Engineer: The surface this nanobody covers on the ribonuclease VapC, from Pseudomonadota, is mostly helical, with a few loop residues and a mix of hydrophobic and charged side chains.

The target sequence is: MLIDTDVLIWMTRGHAAAAARLQLISPWRISAVTYIELVQGCRDKQELKRIKQGLAQCDTCIVPVTASISARAMDLVDIYALSHNMQLGDALIAATALEHGNTVLTANAKHFGPVDGLRIELFTP

The starting nanobody is: QLQLVESGGGLVQAGGSMRLSCAASRNIRNYEIGWHRQAPGKQRELVAKILFDSTDYADSVKGRFTISRDNTKNTVYLQMNSLKVEDTAVYYCAAWGHFGEEEYWGQGTQVTVSS

In silico complex, binder last:
């Protein structure tokens, strides 16, 4: 299971259903893009420390953006950027999931649902 | 540090419309953003909030107000329709990062609805 950024942010905002769903996953897998987006949402170094500690407590595997994943993401935006407004982060997360055969846990089905061969579990906040 | 600047307030007649803007100093894509208001002598109350595509509204404004965001402009909007005199207040934009601790607040913009 590759965890999308939005599900993690819902959890950090105190959404009980997000926390409950994420507690059923061990270990967590996230893209390096998701790690970067979490850090960009931090207000200060205290929040950053809490994010890093939380990821460590969940044995989080951070999946790097490899050359192969980068190439897949370019192919995905060629197909979906104009038709479905696919954004940079979504393309890289989808490419990561396709390369590793992961299902994506997301609250944003419209950005992933069009992608051929991508399995999605929808989280409804 | 994230900074928020509200604009678009002013005087409007009851039944009219107005759009408030909240401009952020940096990318707010992953922030929860909300509008609060404070009428004279009353406590500040949440009016609307948005996180990603999920929106939530106070019962008193449902169907009349719409919150939206433009991430390319780092701006959140509050479209206010069918305005009532009781909507008169100072409107504040607020943002939350992770963990629901201290909010970032703008300076506020006055909305006055005349009968």
């Amino acid at each position: 299971m590759l965890i999308d950024t939005d599900v993690l942010i819902w959890m950090t905002r105190g959404h009980a259903a997000a926390a409950a769903r994420l507690q059923l996953i061990s270990p967590w897998r996230i893209s390096a893009v998701t790690y970067i987006e979490l850090v960009q949402g931090c207000r200060d170094k205290q929040e950053l420390k809490r994010i890093k500690q939380g990821l460590a407590q969940c044995d989080t595997c951070i999946v790097p953006v490899t050359a192969s994943i980068s190439a897949r993401a370019m192919d995905l935006v060629d197909i979906y950027a104009l038709s479905h407004n696919m954004q940079l982060g979504d393309a890289l997360i989808a490419a990561t999931a396709l390369e590793h055969g992961n299902t994506v846990l997301t609250a944003n089905a419209k950005h992933f649902g069009p992608v051929d061969g991508l399995r999605i579990e929808l989280f409804t906040p | 540090q994230l900074q928020l600047v509200e604009s678009g307030g002013g005087l409007v007649q009851a039944g009219g419309s107005m759009r408030l803007s909240c401009a952020a100093s940096r990318n707010i894509r992953n922030y929860e953003i909300g509008w609060h208001r404070q009428a004279p002598g009353k406590q500040r109350e949440l009016v609307a909030k948005i996180l990603f595509d999920s929106t939530d509204y106070a019962d008193s404004v449902k169907g009349r107000f719409t919150i939206s965001r433009d991430n390319t402009k780092n701006t959140v909007y509050l479209q206010m329709n069918s305005l009532k005199v009781e909507d008169t207040a100072v409107y504040y934009c607020a943002a939350w990062g992770h963990f629901g601790e201290e909010e970032y607040w703008g300076q506020g913009t006055q909305v006055t609805v005349s009968s």

How do they fit together?

Analyst: Every structure and binding effect here is computed, and none is measured. Residues are numbered sequentially along each chain, without an antibody scheme. In the binder's CDR1, E32 forms a salt bridge with target R13. In CDR2, L51 and F52 cover target I9 and W10. In CDR3, W96 lies against target R13, H98 sits among target T12, L38, G41, C42 and I51, and F99 meets target T12, E47, R50 and I51.

Engineer: What happens when the binder takes E32M and E101Y?

Analyst: The pair is predicted to be severely damaging, so the start stays. Binder E32 and E101, the latter in CDR3, form salt bridges with target R13 and R50, respectively. Neither replacement is charged, and the variant has no reliable placement on the target. Lost charge pairing is a plausible cause, but the two effects can't be separated.

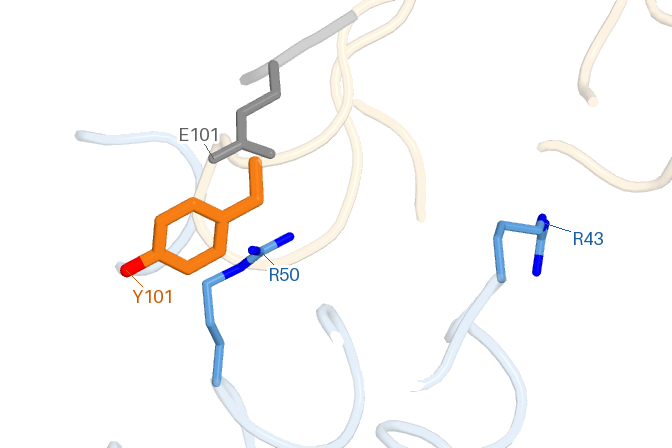
Binder mutation E101Y is shown near target R43 and R50, with the old side chain gray, the new one orange and target residues blue. In every panel, a dashed line is a polar contact in that particular model; the description keeps to bonds found in a majority of the models.

Engineer: How about Y31N in CDR1, with F99L and E102P in CDR3?

Analyst: This is favored by the calculation and becomes the best design so far. Binder N31 keeps the tyrosine's contact with target G41 and adds a hydrogen bond to its backbone. L99 retains only target R50 of the phenylalanine's partners. P102 loses a backbone hydrogen bond to target R43, while binder A95 gains one. The new bonds may offset the losses, though no single mutation can take the credit.

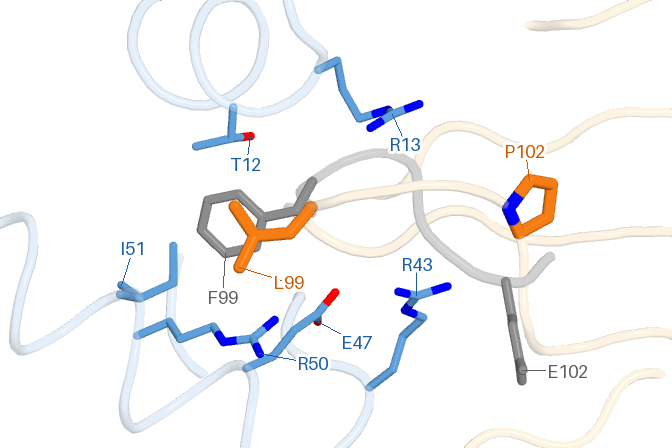
Binder mutations F99L and E102P appear with target T12, R13, R43, E47, R50 and I51.

Engineer: From there, what do S54G and G97N do?

Analyst: They are expected to reduce affinity sharply and are dropped. Binder S54 in CDR2 rests on target W10, and G97 in CDR3 only grazes target R13, R43 and E47. Removing one side chain and adding another could cost packing or reshape a loop, but the modelled complex is too uncertain to tell.

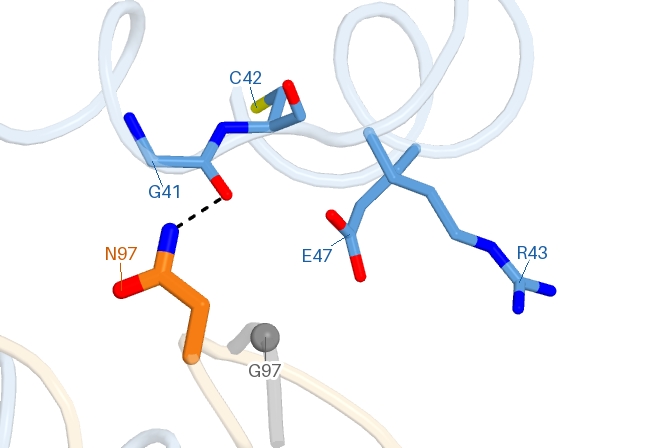
Binder mutation G97N is drawn with target G41, C42, R43 and E47.

Engineer: And R26I and N27D in CDR1, together with G97I?

Analyst: The calculation strongly disfavors them, so none is kept. Binder R26 hydrogen bonds to the backbone of target Q40 and C42, which an isoleucine side chain cannot do, and N27 just brushes target Q40. Isoleucine also restricts the backbone far more than G97 does. With no dependable bound structure, these remain possible causes.

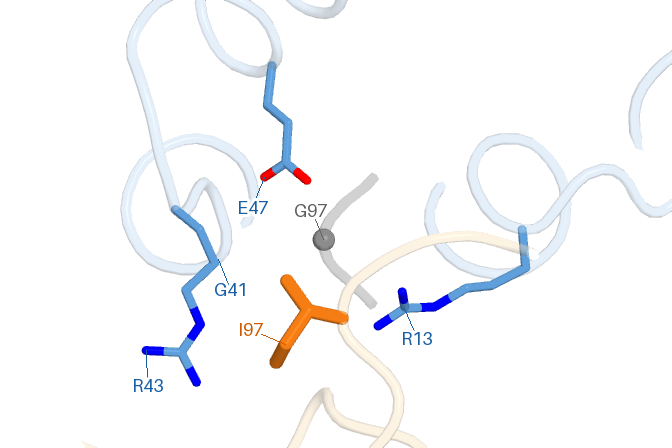
Binder mutation G97I is shown beside target R13, G41, R43 and E47.

Engineer: Suppose the mutations are all in CDR3: G97N, H98L and G100S.

Analyst: That design is computed to be unfavorable and is set aside. Binder L98 keeps the histidine's packing but loses its hydrogen bonds to target T12, L38 and E47, gaining a backbone bond to R13. N97 now leans on target R43, and S100 bonds to target R13, R43 and E47. Meanwhile, CDR1 loses bonds to the backbone of target G41 and C42. The added contacts apparently fail to repay the losses.

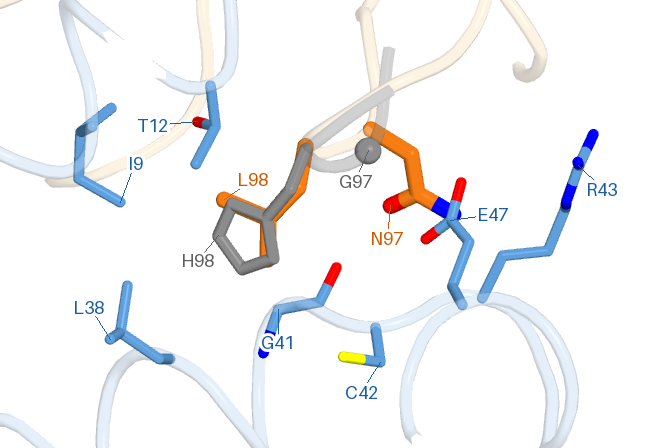
Binder mutations H98L and G97N appear among target T12, L38, G41, C42, R43 and E47.

Engineer: What about N30R with W96Q?

Analyst: A large drop in affinity is expected, and the best design so far stands. Binder N30 in CDR1 touches target I9, and W96 lies against target R13. A tryptophan ring gives arginine a broad surface that glutamine lacks. That may matter, but the variant cannot be placed with confidence, and N30R could also be responsible.

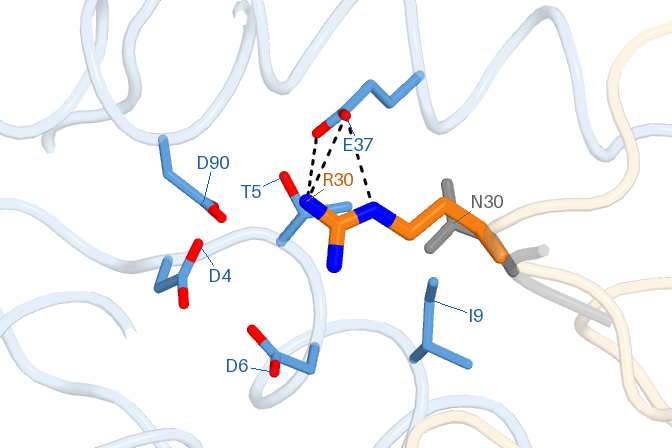
Binder mutation N30R is shown with target D4, T5, D6, I9, E37 and D90.

Engineer: How do G97A and L99P fare?

Analyst: They are predicted to be highly damaging and are not carried forward. Binder L99 contacts target R50 beforehand, and no trustworthy arrangement emerges afterward. Both mutations limit backbone freedom, and proline removes a backbone hydrogen bond donor, so CDR3 may struggle to take its bound shape.

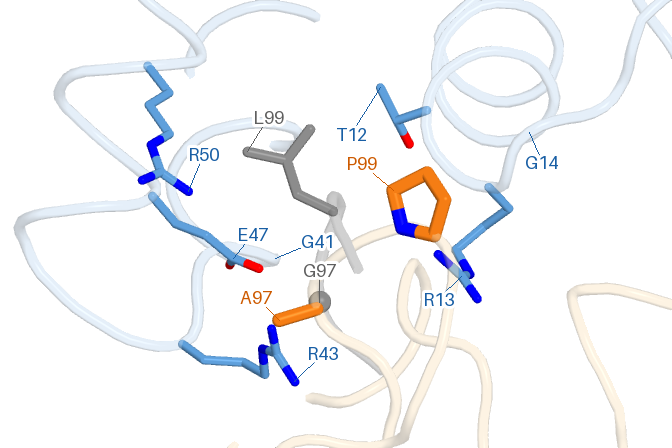
Binder mutations L99P and G97A are laid onto the earlier design's pose, near target T12, R13, R43, E47 and R50.

Engineer: What does L99F do alone?

Analyst: Restoring phenylalanine is expected to enhance affinity, and this becomes the best design so far. Where leucine reaches only target R50, the ring also meets T12, E47 and I51, and its backbone bonds to target R43 and E47. Among other shifts, binder H98 gains a backbone bond to target R13, and binder D53 bonds to target N108. The larger, flat side chain probably fills this patch better, suggesting that the earlier design containing F99L advances despite that mutation.

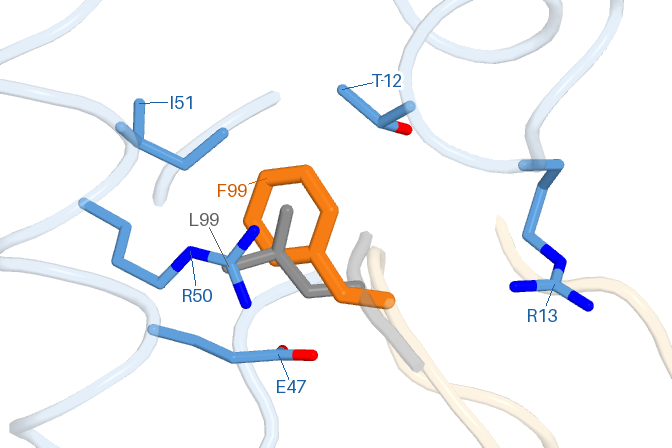
Binder mutation L99F is drawn with target T12, R13, E47, R50 and I51.

Engineer: Back in CDR1, what comes of R26A and N31R?

Analyst: The combination is predicted to be advantageous, and both are kept. Binder A26 gives up the hydrogen bond to the backbone of target Q40, but R31 takes it over and rests on target G41, which N31 by now hardly reaches. Binder R29 also gains a salt bridge with target D90. Position 31 may be a better base for reaching this backbone, although neither mutation is isolated.

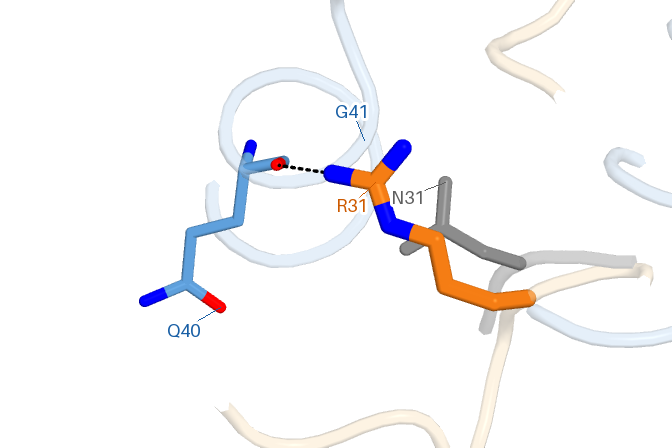
Binder mutation N31R appears beside target Q40 and G41.

Engineer: And F52Y in CDR2?

Analyst: It is predicted to be tolerated, with essentially no change, so F52 stays. Either ring covers target D6, I9 and W10, and the added hydroxyl makes no new contact. The ring itself seems to do the work.

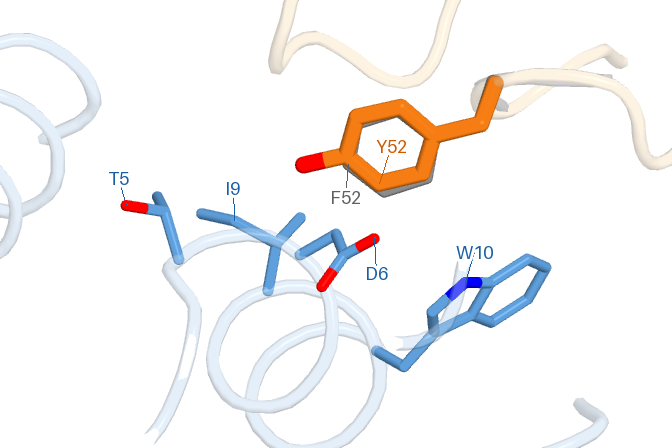
Binder mutation F52Y is shown with target T5, D6, I9 and W10.

Engineer: What if H98L and F99L come together?

Analyst: They are strongly disfavored by the calculation and are discarded. The leucines keep most of the same neighbors, but binder L98 cannot make the histidine's side-chain hydrogen bonds to target T12 and the L38 backbone. Binder R31 also loses its packing against target G41. Hydrophobic bulk alone seems a poor substitute for two rings, one of them polar.

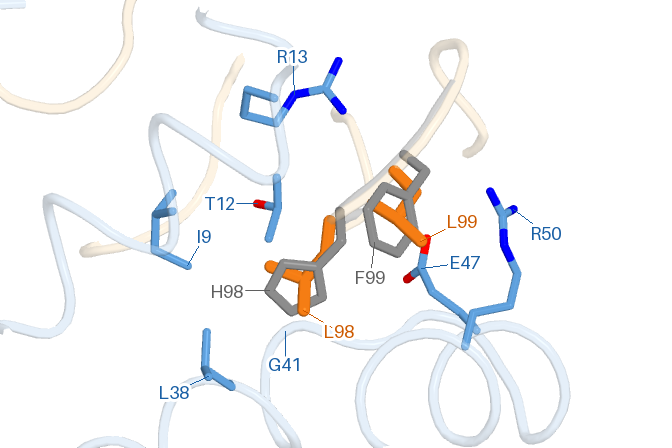
Binder mutations H98L and F99L appear with target T12, R13, L38, G41, E47 and R50.

Engineer: Further along CDR3, how does E103Y do?

Analyst: It is computed to be favorable and joins the best design so far. Binder E103 both lies against target R43 and forms a salt bridge with it, whereas tyrosine keeps only the packing. Elsewhere, binder R31 gains a bond to the backbone of target G41, and binder R29 loses a salt bridge with target E37. An aromatic face may suit this arginine better than a charge does, or the benefit may come partly through CDR1.

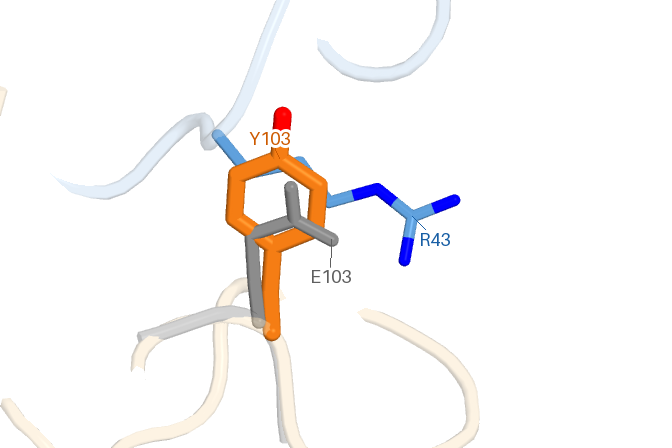
Binder mutation E103Y is drawn beside target R43.

Engineer: What is the result of H98T with G100D?

Analyst: Affinity is expected to fall steeply, so neither is retained. Binder T98 hydrogen bonds to target G41 and E47, but loses the bonds to T12 and L38 and the packing against L38, G41 and C42. Binder D100 adds salt bridges with target R43 and R50, yet sits near the like charge of target E47. An underfilled pocket and repulsion could each outweigh those bridges.

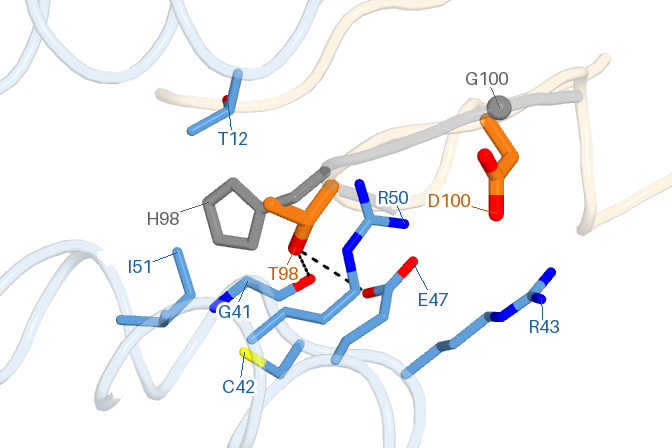
Binder mutations H98T and G100D are shown among target T12, G41, C42, R43, E47, R50 and I51.

Engineer: And G97Y, H98Q and F99L?

Analyst: That set is computed to be very unfavorable, leaving the best design so far unchanged. Binder Y97 gains packing against target R43 and a backbone bond to R13. Q98 still bonds to the backbone of target L38 but no longer touches C42 or I51, and L99 loses the backbone bond to target E47. Binder R31 also lets go of target G41. The loop probably seats less snugly, though the blame can't be divided.

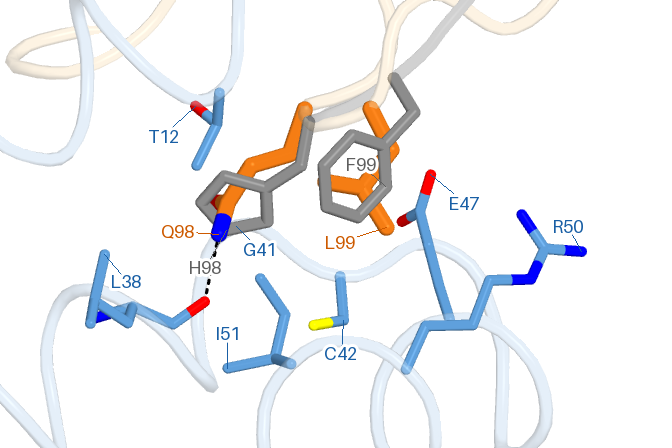
Binder mutations H98Q and F99L appear with target T12, L38, G41, C42, E47, R50 and I51.

Engineer: How does the design with E32R and F52I compare?

Analyst: It is predicted to be very damaging and is not kept. Binder R32 replaces a salt bridge to target R13 with a nearby like charge. I52 still touches target D6 but loses I9 and W10. Repulsion and lost hydrophobic cover are both likely contributors.

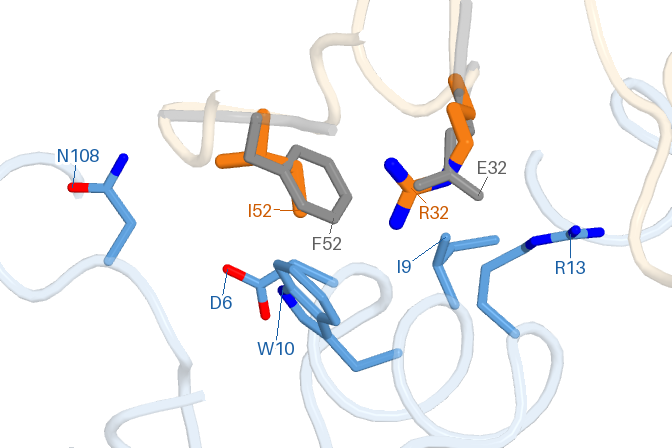
Binder mutations F52I and E32R are drawn with target D6, I9, W10, R13 and N108.

Engineer: What about R31H?

Analyst: The calculation finds it roughly neutral, so R31 remains. Histidine stays against target G41 without the arginine's hydrogen bond to that backbone, which suggests the bond is dispensable here.

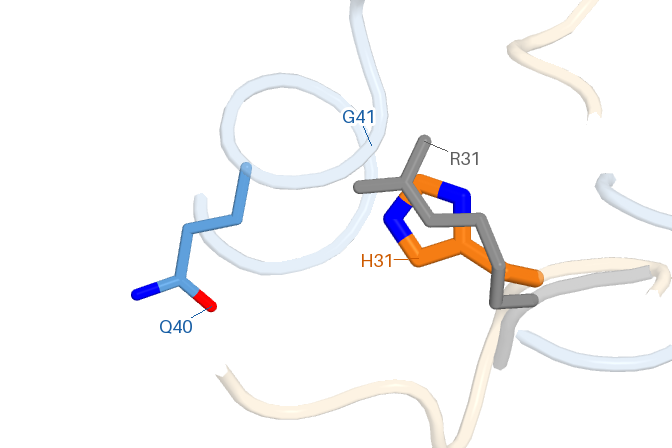
Binder mutation R31H is shown beside target Q40 and G41.

Engineer: Which design is best overall?

Analyst: The one carrying R26A, Y31R, E102P and E103Y relative to the start. It has a confidently modelled interface and is expected to have much higher affinity.

Its sequence is: QLQLVESGGGLVQAGGSMRLSCAASANIRNREIGWHRQAPGKQRELVAKILFDSTDYADSVKGRFTISRDNTKNTVYLQMNSLKVEDTAVYYCAAWGHFGEPYYWGQGTQVTVSS

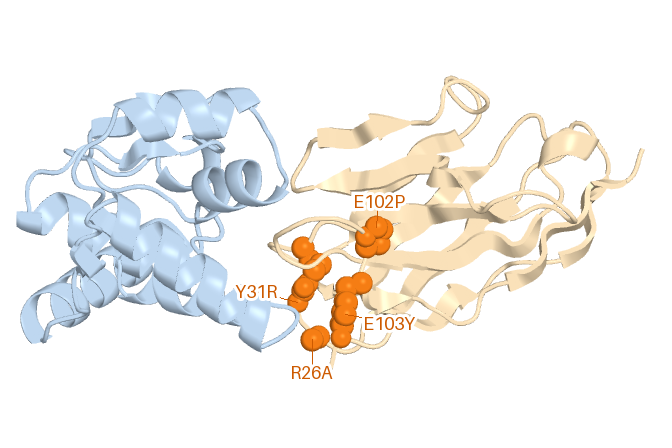
The whole final complex is shown with the target pale blue, the binder pale orange and the side chains that differ from the start as orange spheres.

Engineer: So what does this target want from a binder?

Analyst: The predictions favor a CDR3 with histidine at 98, filling the pocket around target T12, L38, G41, C42 and I51 while hydrogen bonding within it, and phenylalanine at 99, spanning target T12, E47, R50 and I51. They favor tyrosine over glutamate at binder 103, against target R43. Phenylalanine or tyrosine suits binder 52, covering target I9 and W10 alongside binder L51. Target R13 is met by an acid at binder 32 and tryptophan at 96, while arginine or histidine serves at binder 31 against target G41.

The predictions disfavor designs that replace binder G97 or H98, put proline at 99, remove the ring at 52 or 96, or bring like charges near target R13 or E47. Those warnings all come from combined mutations, so each is less certain alone. Extra salt bridges do not guarantee a predicted gain, and well-fitted rings appear to be the safer priority.